User: How can a nanobody grip a site where greasy side chains and exposed backbone sit among positive charges? The target is a bacterial Bro-N domain-containing protein, possibly just one domain of it.

Target sequence: MMKRDLIVFEHERFELTGYDVWMTAGEIASLLGVTIMKVRCIINRMRSQLAVNLDLISKYDLLESGYKDELYNLECVIAISYHVHTGLASEFRRWICDRVTRRKERAMIVYL

Starting nanobody: QVQLQESGGGVVGPGGSLRLACAFSGRTKSIVEMAWFRQTPGEERDFVAAIDLRRGYTSYGDFVEGRFTITRDNAKNTVNLQMNFLKPEDTADYYCAAFVEDDDGDPRWYWGQGTQVTVSS

The predicted pose of the binder on its target:
């Protein structure tokens, strides 16, 4: 069973658990305050429009539950967030942008 | 297992309203999310609305544009779709779906049989 990292919203803030972010549609839905079906519809639209190459930014792997599911990397999570119109999605996008642009505080590049 | 029964479809004029209901029964504590889809002949099903039963988040397809509202009634084990300002383009078969996740089984969607909505002038 492979360990993976997540982005979570806890204690009124976003947190990374590590460097290797891979999230399920359900985990992305929780992060962005939206339904699982909305996330899946966004992913299907992105795939059909060839807006991103999902084959390069998603994988199918074993979860802790013992069931395999599709996982989406940080780039994909960010892309999905731009199609979601919730308060959490807006704050998530702002949080990402802040982390990328904080030069004075030993800036860190968040995407991968 | 989970059983779904849709009701409330019918014929209405443009600008009218309808309220669809989906009664769910069986292993209902395993249901994570309920949704409505619609389908016109020869087309794939379109996402209409969904509600997360654990946290209450709702989502809608882009074409809804604020006209529909999904709600749940815990006392009756139903999920309702209030449809306002109906247009001829809303004419379709409407399907209720349930996403089930439990400790022992694979996650899956269960589907109802559908209810017809016709909007005609």
């Amino acid at each position: 069973m492979m360990k993976r990292d997540l982005i979570v919203f806890e204690h009124e803030r976003f947190e990374l658990t590590g460097y290797d972010v891979w999230m399920t549609a359900g985990e992305i839905a929780s992060l962005l305050g939206v339904t699982i079906m909305k996330v899946r519809c966004i992913i299907n639209r992105m795939r059909s429009q060839l807006a991103v190459n999902l084959d390069l930014i998603s994988k199918y792997d074993l979860l802790e539950s013992g069931y395999k599911d599709e996982l989406y990397n940080l780039e994909c999570v960010i892309a999905i967030s731009y199609h979601v119109h919730t308060g959490l999605a807006s704050e998530f996008r702002r949080w990402i942008c802040d982390r990328v642009t904080r030069r004075k505080e030993r800036a860190m590049i968040v995407y991968l | 297992q989970v059983q779904l029964q849709e009701s409330g479809g019918g014929v209405v004029g443009p600008g009218g309203s309808l309220r669809l209901a989906c009664a769910f029964s069986g292993r209902t504590k395993s249901i994570v999310e309920m949704a409505w889809f619609r389908q016109t002949p020869g087309e794939e099903r379109d996402f209409v609305a969904a509600i997360d039963l654990r946290r209450g988040y709702t989502s809608y397809g882009d074409f809804v544009e604020g006209r529909f509202t999904i709600t749940r009634d815990n006392a009756k084990n139903t999920v309702n779709l209030q449809m306002n300002f109906l247009k001829p383009e809303d004419t379709a078969d409407y399907y209720c779906a349930a996403f089930v996740e439990d400790d022992d089984g694979d996650p899956r969607w269960y589907w109802g049989q559908g209810t017809q909505v016709t909007v005609s002038s």

Expert: It has to cover nonpolar surface while giving buried polar groups partners. The site includes the target's helical I36, M37, K38 and R40, and loop residues G33 to T35. Numbering is sequential along each chain, not an antibody scheme. All structures and binding outcomes here are computed; none is measured.

User: What does P107R do in the binder's CDR3, where the proline has no lasting target contact?

Expert: Predicted binding is improved, making this the best design so far. The arginine forms a salt bridge with target D69, though it also approaches the positive R40. Either the new pairing or simply removing proline may help.

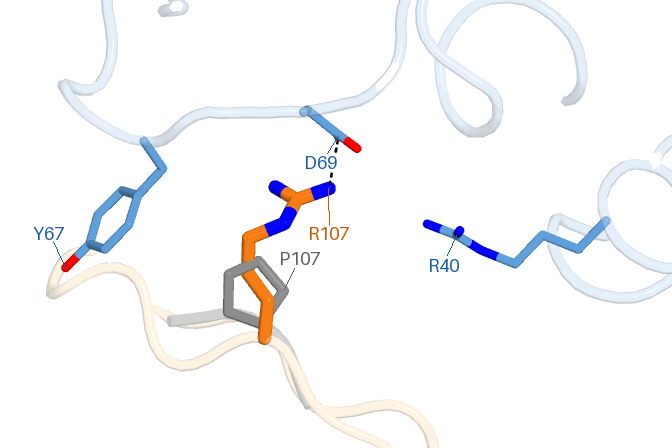
P107R near target R40, Y67 and D69, with the old side chain gray, the new one orange and target residues blue. The close-ups each come from a single predicted structure, whose polar contacts are dashed; a bond that most other predictions lack is treated as absent in the text.

User: Binder F99, also in CDR3, rests against target I36. What about F99L?

Expert: Predicted binding is unchanged, so phenylalanine stays. Leucine only grazes I36. Binder D62 gains a salt bridge to target R45 while R107 loses its own, so neither that bridge nor the ring seems essential.

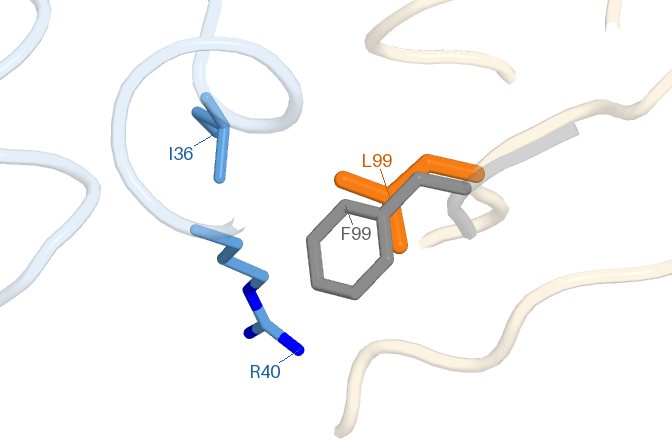
F99L with target I36 and R40.

User: And D52F in CDR2, where the aspartate just brushes target T35?

Expert: The mutant is far less likely to bind, by the model, and is dropped. No reliable pose emerges. There may be too little room for a ring.

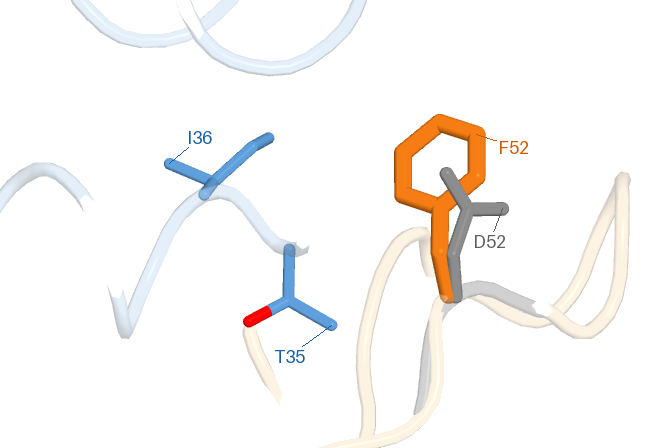
D52F overlaid on the earlier pose, with target T35 and I36.

User: Its neighbor I51 also hardly reaches target T35. How does I51L fare?

Expert: It is predicted to be harmless, but isn't kept. Leucine is equally distant, as might be expected from such a similar side chain.

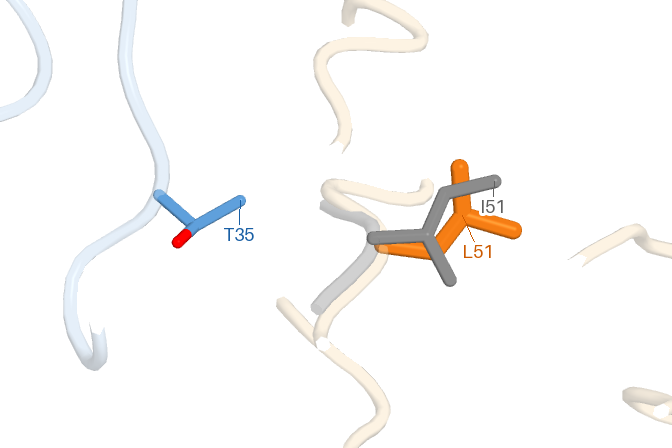
I51L beside target T35.

User: Consider I51P/S59D/F99N/G105L. Besides I51 and F99, this replaces S59, which hydrogen-bonds to target T35 and contacts K38, and CDR3's G105, which skims target Y67.

Expert: The set is predicted to diminish binding sharply and is discarded. The model cannot place it with confidence. Proline might distort CDR2, or aspartate disrupt the serine's bonds, but no single change can be blamed.

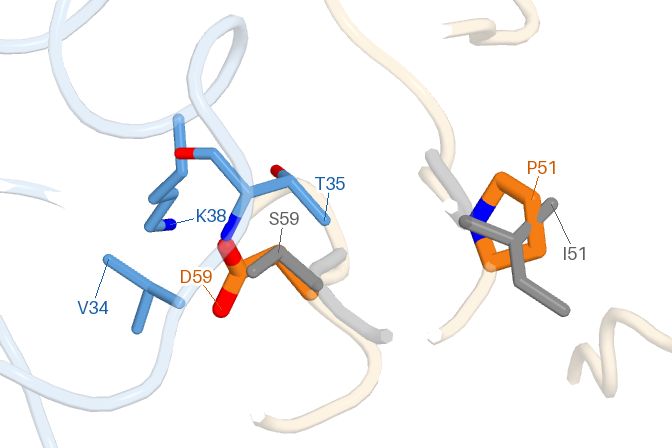
S59D and I51P overlaid on the earlier pose, with target V34, T35 and K38.

User: Binder E33 in CDR1 lies against target T35 and I36 and hydrogen-bonds to the backbone of I36 and M37. What happens with E33L?

Expert: Predicted binding is greatly reduced, with no dependable pose, so glutamate stays. Its carboxylate probably caps exposed NH groups at the start of the target helix, which leucine cannot do.

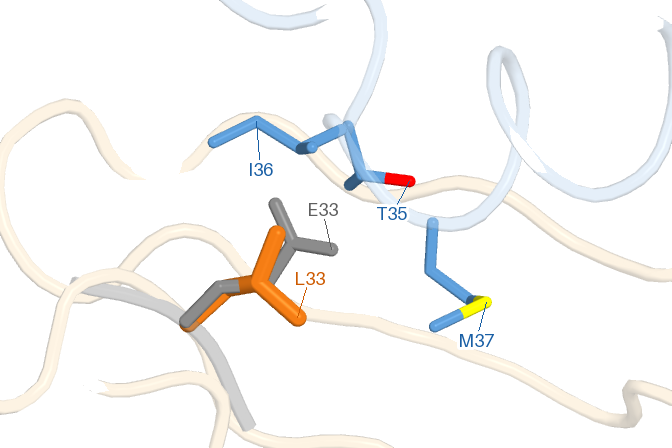
E33L overlaid on the earlier pose, with target T35, I36 and M37.

User: What about D52N/F99L/E101R/R107E? Binder D52 brushes target T35, F99 contacts I36, E101 in CDR3 has no stable partner, and R107 pairs with D69 near R40.

Expert: This mutant is more likely to bind, by the model, and all four changes carry forward. E107 forms a salt bridge with target R40, L99 contacts I36, and N52 stays peripheral, while R101 brings a positive charge near R40. Binder A50 gains contact with target M37, and R55 loosens against S30. The charge reversal at 107 plausibly suits R40, but the credit belongs to the set.

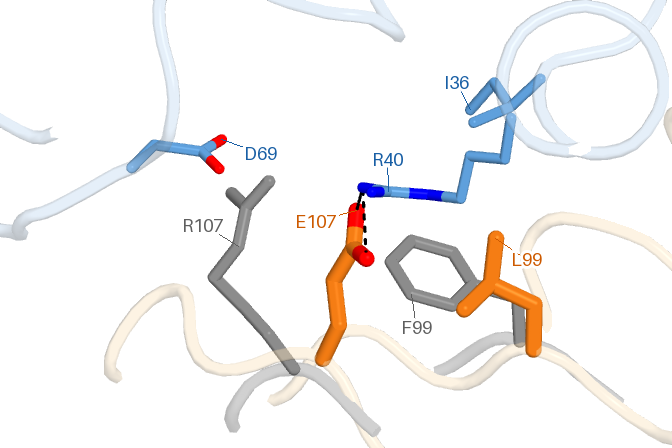
R107E and F99L with target I36, R40 and D69.

User: Take A50V/R55S/S59N/G105L. In CDR2, A50 sits against target T35 and M37, while R55 and S59 hydrogen-bond to target S30 and T35, respectively. G105 skims Y67.

Expert: Together they are predicted to be very harmful and are rejected. No trustworthy pose results. Crowding at 50 or 59 could contribute, although the changes cannot be separated.

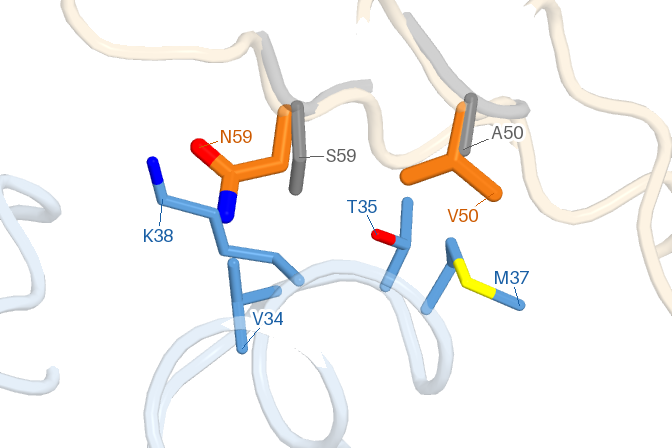
S59N and A50V overlaid on the earlier pose, with target V34, T35, M37 and K38.

User: CDR2's Y57 covers target G33 and V34. What does Y57I do?

Expert: It is predicted to boost binding and joins the best design so far. Isoleucine keeps only the V34 contact. A compact, branched side chain may fit this loop better, though the contacts alone don't explain the gain.

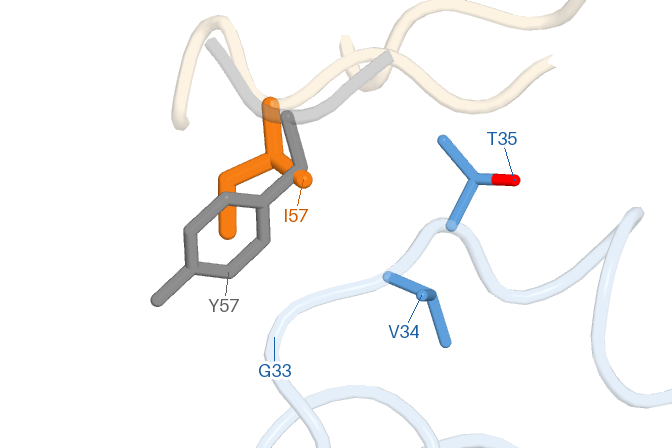
Y57I with target G33, V34 and T35.

User: And T58S/L99D/D103G/D104E? Binder L99 now contacts target I36 and M37, T58 grazes T35, and both CDR3 aspartates graze Y67.

Expert: Predicted binding holds about level, and the set isn't adopted. D99 and G103 have no lasting contacts, S58 stays marginal, and E104 settles against target Y67. Binder R55 and I57 gain contacts with the target's G33–V34 loop, while binder F37 loses target C41. Gains may offset losses.

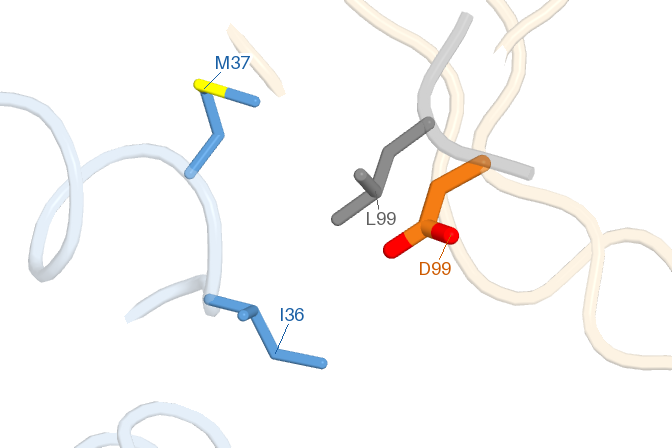
L99D with target I36 and M37.

User: Binder E33 now touches target T35, I36 and M37, with its backbone bonds intact. How about E33D?

Expert: Predicted binding is strongly reduced, so it is set aside. Aspartate retains both hydrogen bonds and the T35 and M37 contacts, but no longer rests against I36. Being one carbon shorter, it probably makes those bonds at the expense of fit.

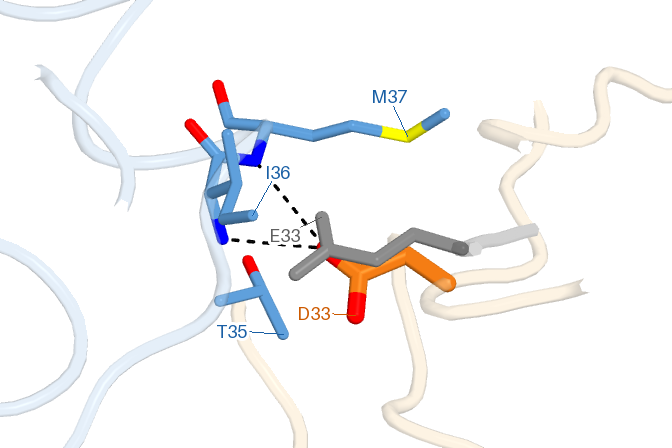
E33D with target T35, I36 and M37.

User: And E33W, replacing that same backbone-bonded glutamate?

Expert: The mutant is much less likely to bind, by the model, and is also dropped. Its pose is unresolved. Tryptophan is bulky and cannot accept those hydrogen bonds, so this position seems to need both glutamate's reach and its carboxylate.

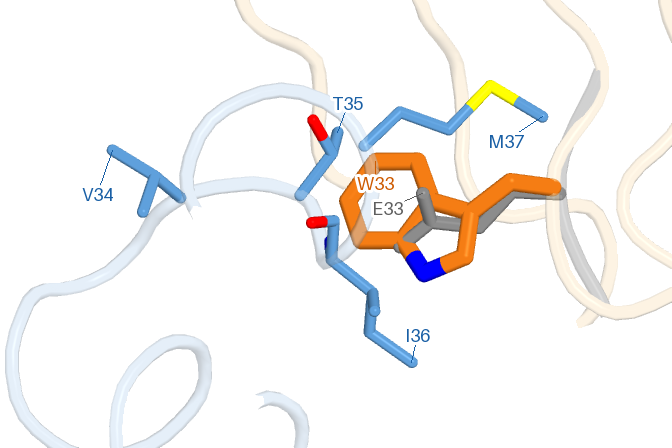
E33W overlaid on the earlier pose, with target V34, T35, I36 and M37.

User: CDR3's W109 initially contacts target M37, but by this stage only brushes R40. What about W109L?

Expert: The change is predicted to be helpful and is kept. Leucine nestles against M37, while binder I57 regains target G33 and binder D106 meets target Y67. The smaller hydrophobic side chain may let the surfaces settle together.

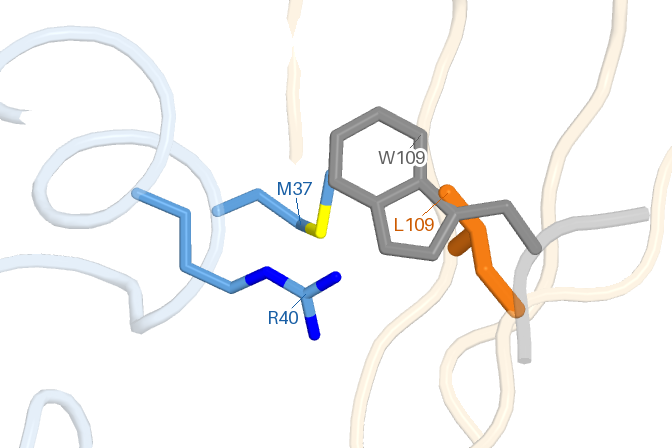
W109L with target M37 and R40.

User: Binder R55 hydrogen-bonds to target S30. What does R55K do?

Expert: Predicted binding is unchanged, and arginine remains. Lysine makes the same bond, suggesting that either long donor serves.

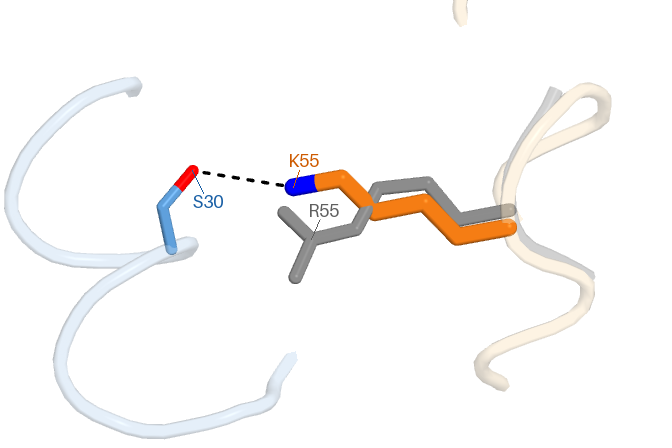
R55K with target S30.

User: How about V32Y in CDR1, where valine scarcely meets target I36?

Expert: It is predicted to be harmless, but isn't retained. Tyrosine gains no firmer hold on I36, and binder D106 slips off target Y67. The added bulk apparently contributes little.

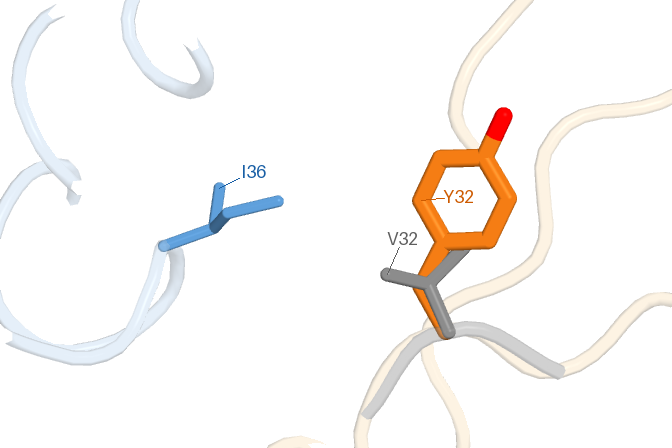
V32Y with target I36.

User: And E107V, given the glutamate's salt bridge to target R40?

Expert: The mutant is about as likely to bind, by the model, and glutamate stays. Valine only grazes R40, and the D106 contact with target Y67 again disappears. The bridge seems dispensable, perhaps because water competes for these charges.

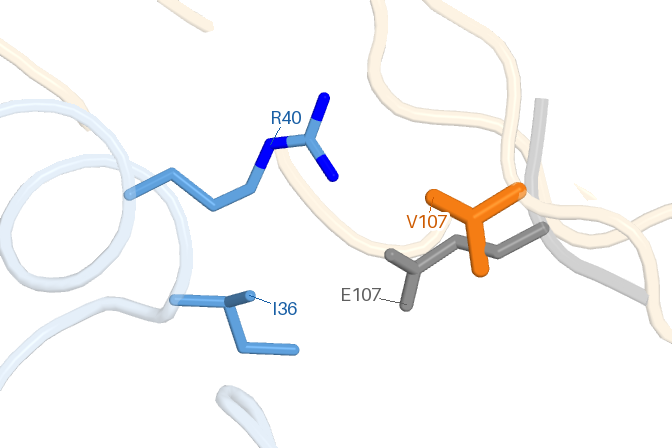
E107V with target I36 and R40.

User: Which design comes out best overall?

Expert: The one carrying D52N/Y57I/F99L/E101R/P107E/W109L. Its predicted binding is greatly improved over the start, with moderate confidence in the modelled interface.

Final sequence: QVQLQESGGGVVGPGGSLRLACAFSGRTKSIVEMAWFRQTPGEERDFVAAINLRRGITSYGDFVEGRFTITRDNAKNTVNLQMNFLKPEDTADYYCAALVRDDDGDERLYWGQGTQVTVSS

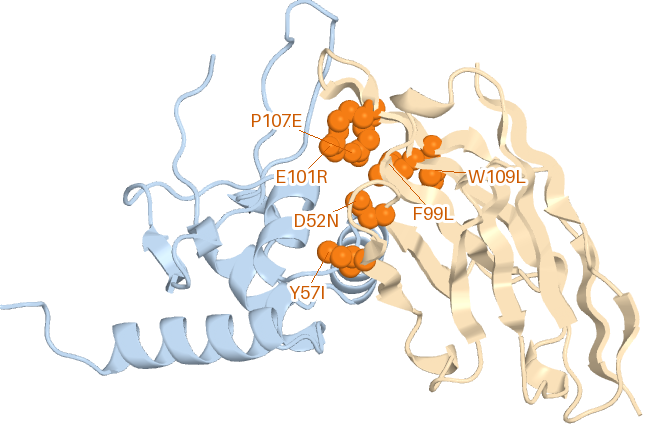
The final complex, with the target pale blue, the binder pale orange and side chains that differ from the start as orange spheres.

User: What does this target want from a binder?

Expert: Most clearly, the predictions favor glutamate at binder position 33, bonding to the backbone of target I36 and M37. Nonpolar side chains surround M37: the binder's framework F37 and F47, plus A50, L99 and L109. Leucine is favored over tryptophan at 109, and isoleucine over tyrosine at 57, against target G33 and V34.

Binder S59 bonds to target T35, and the Y60 backbone and acidic D62 hold target K38, though none of these is changed alone. Position 55 accepts arginine or lysine for target S30, while 99 and 107 tolerate varied chemistry.

The predictions argue against shortening E33 or making it hydrophobic, and against phenylalanine at 52. Both combinations that alter S59 and G105 are also disfavored, although the responsible changes remain unknown.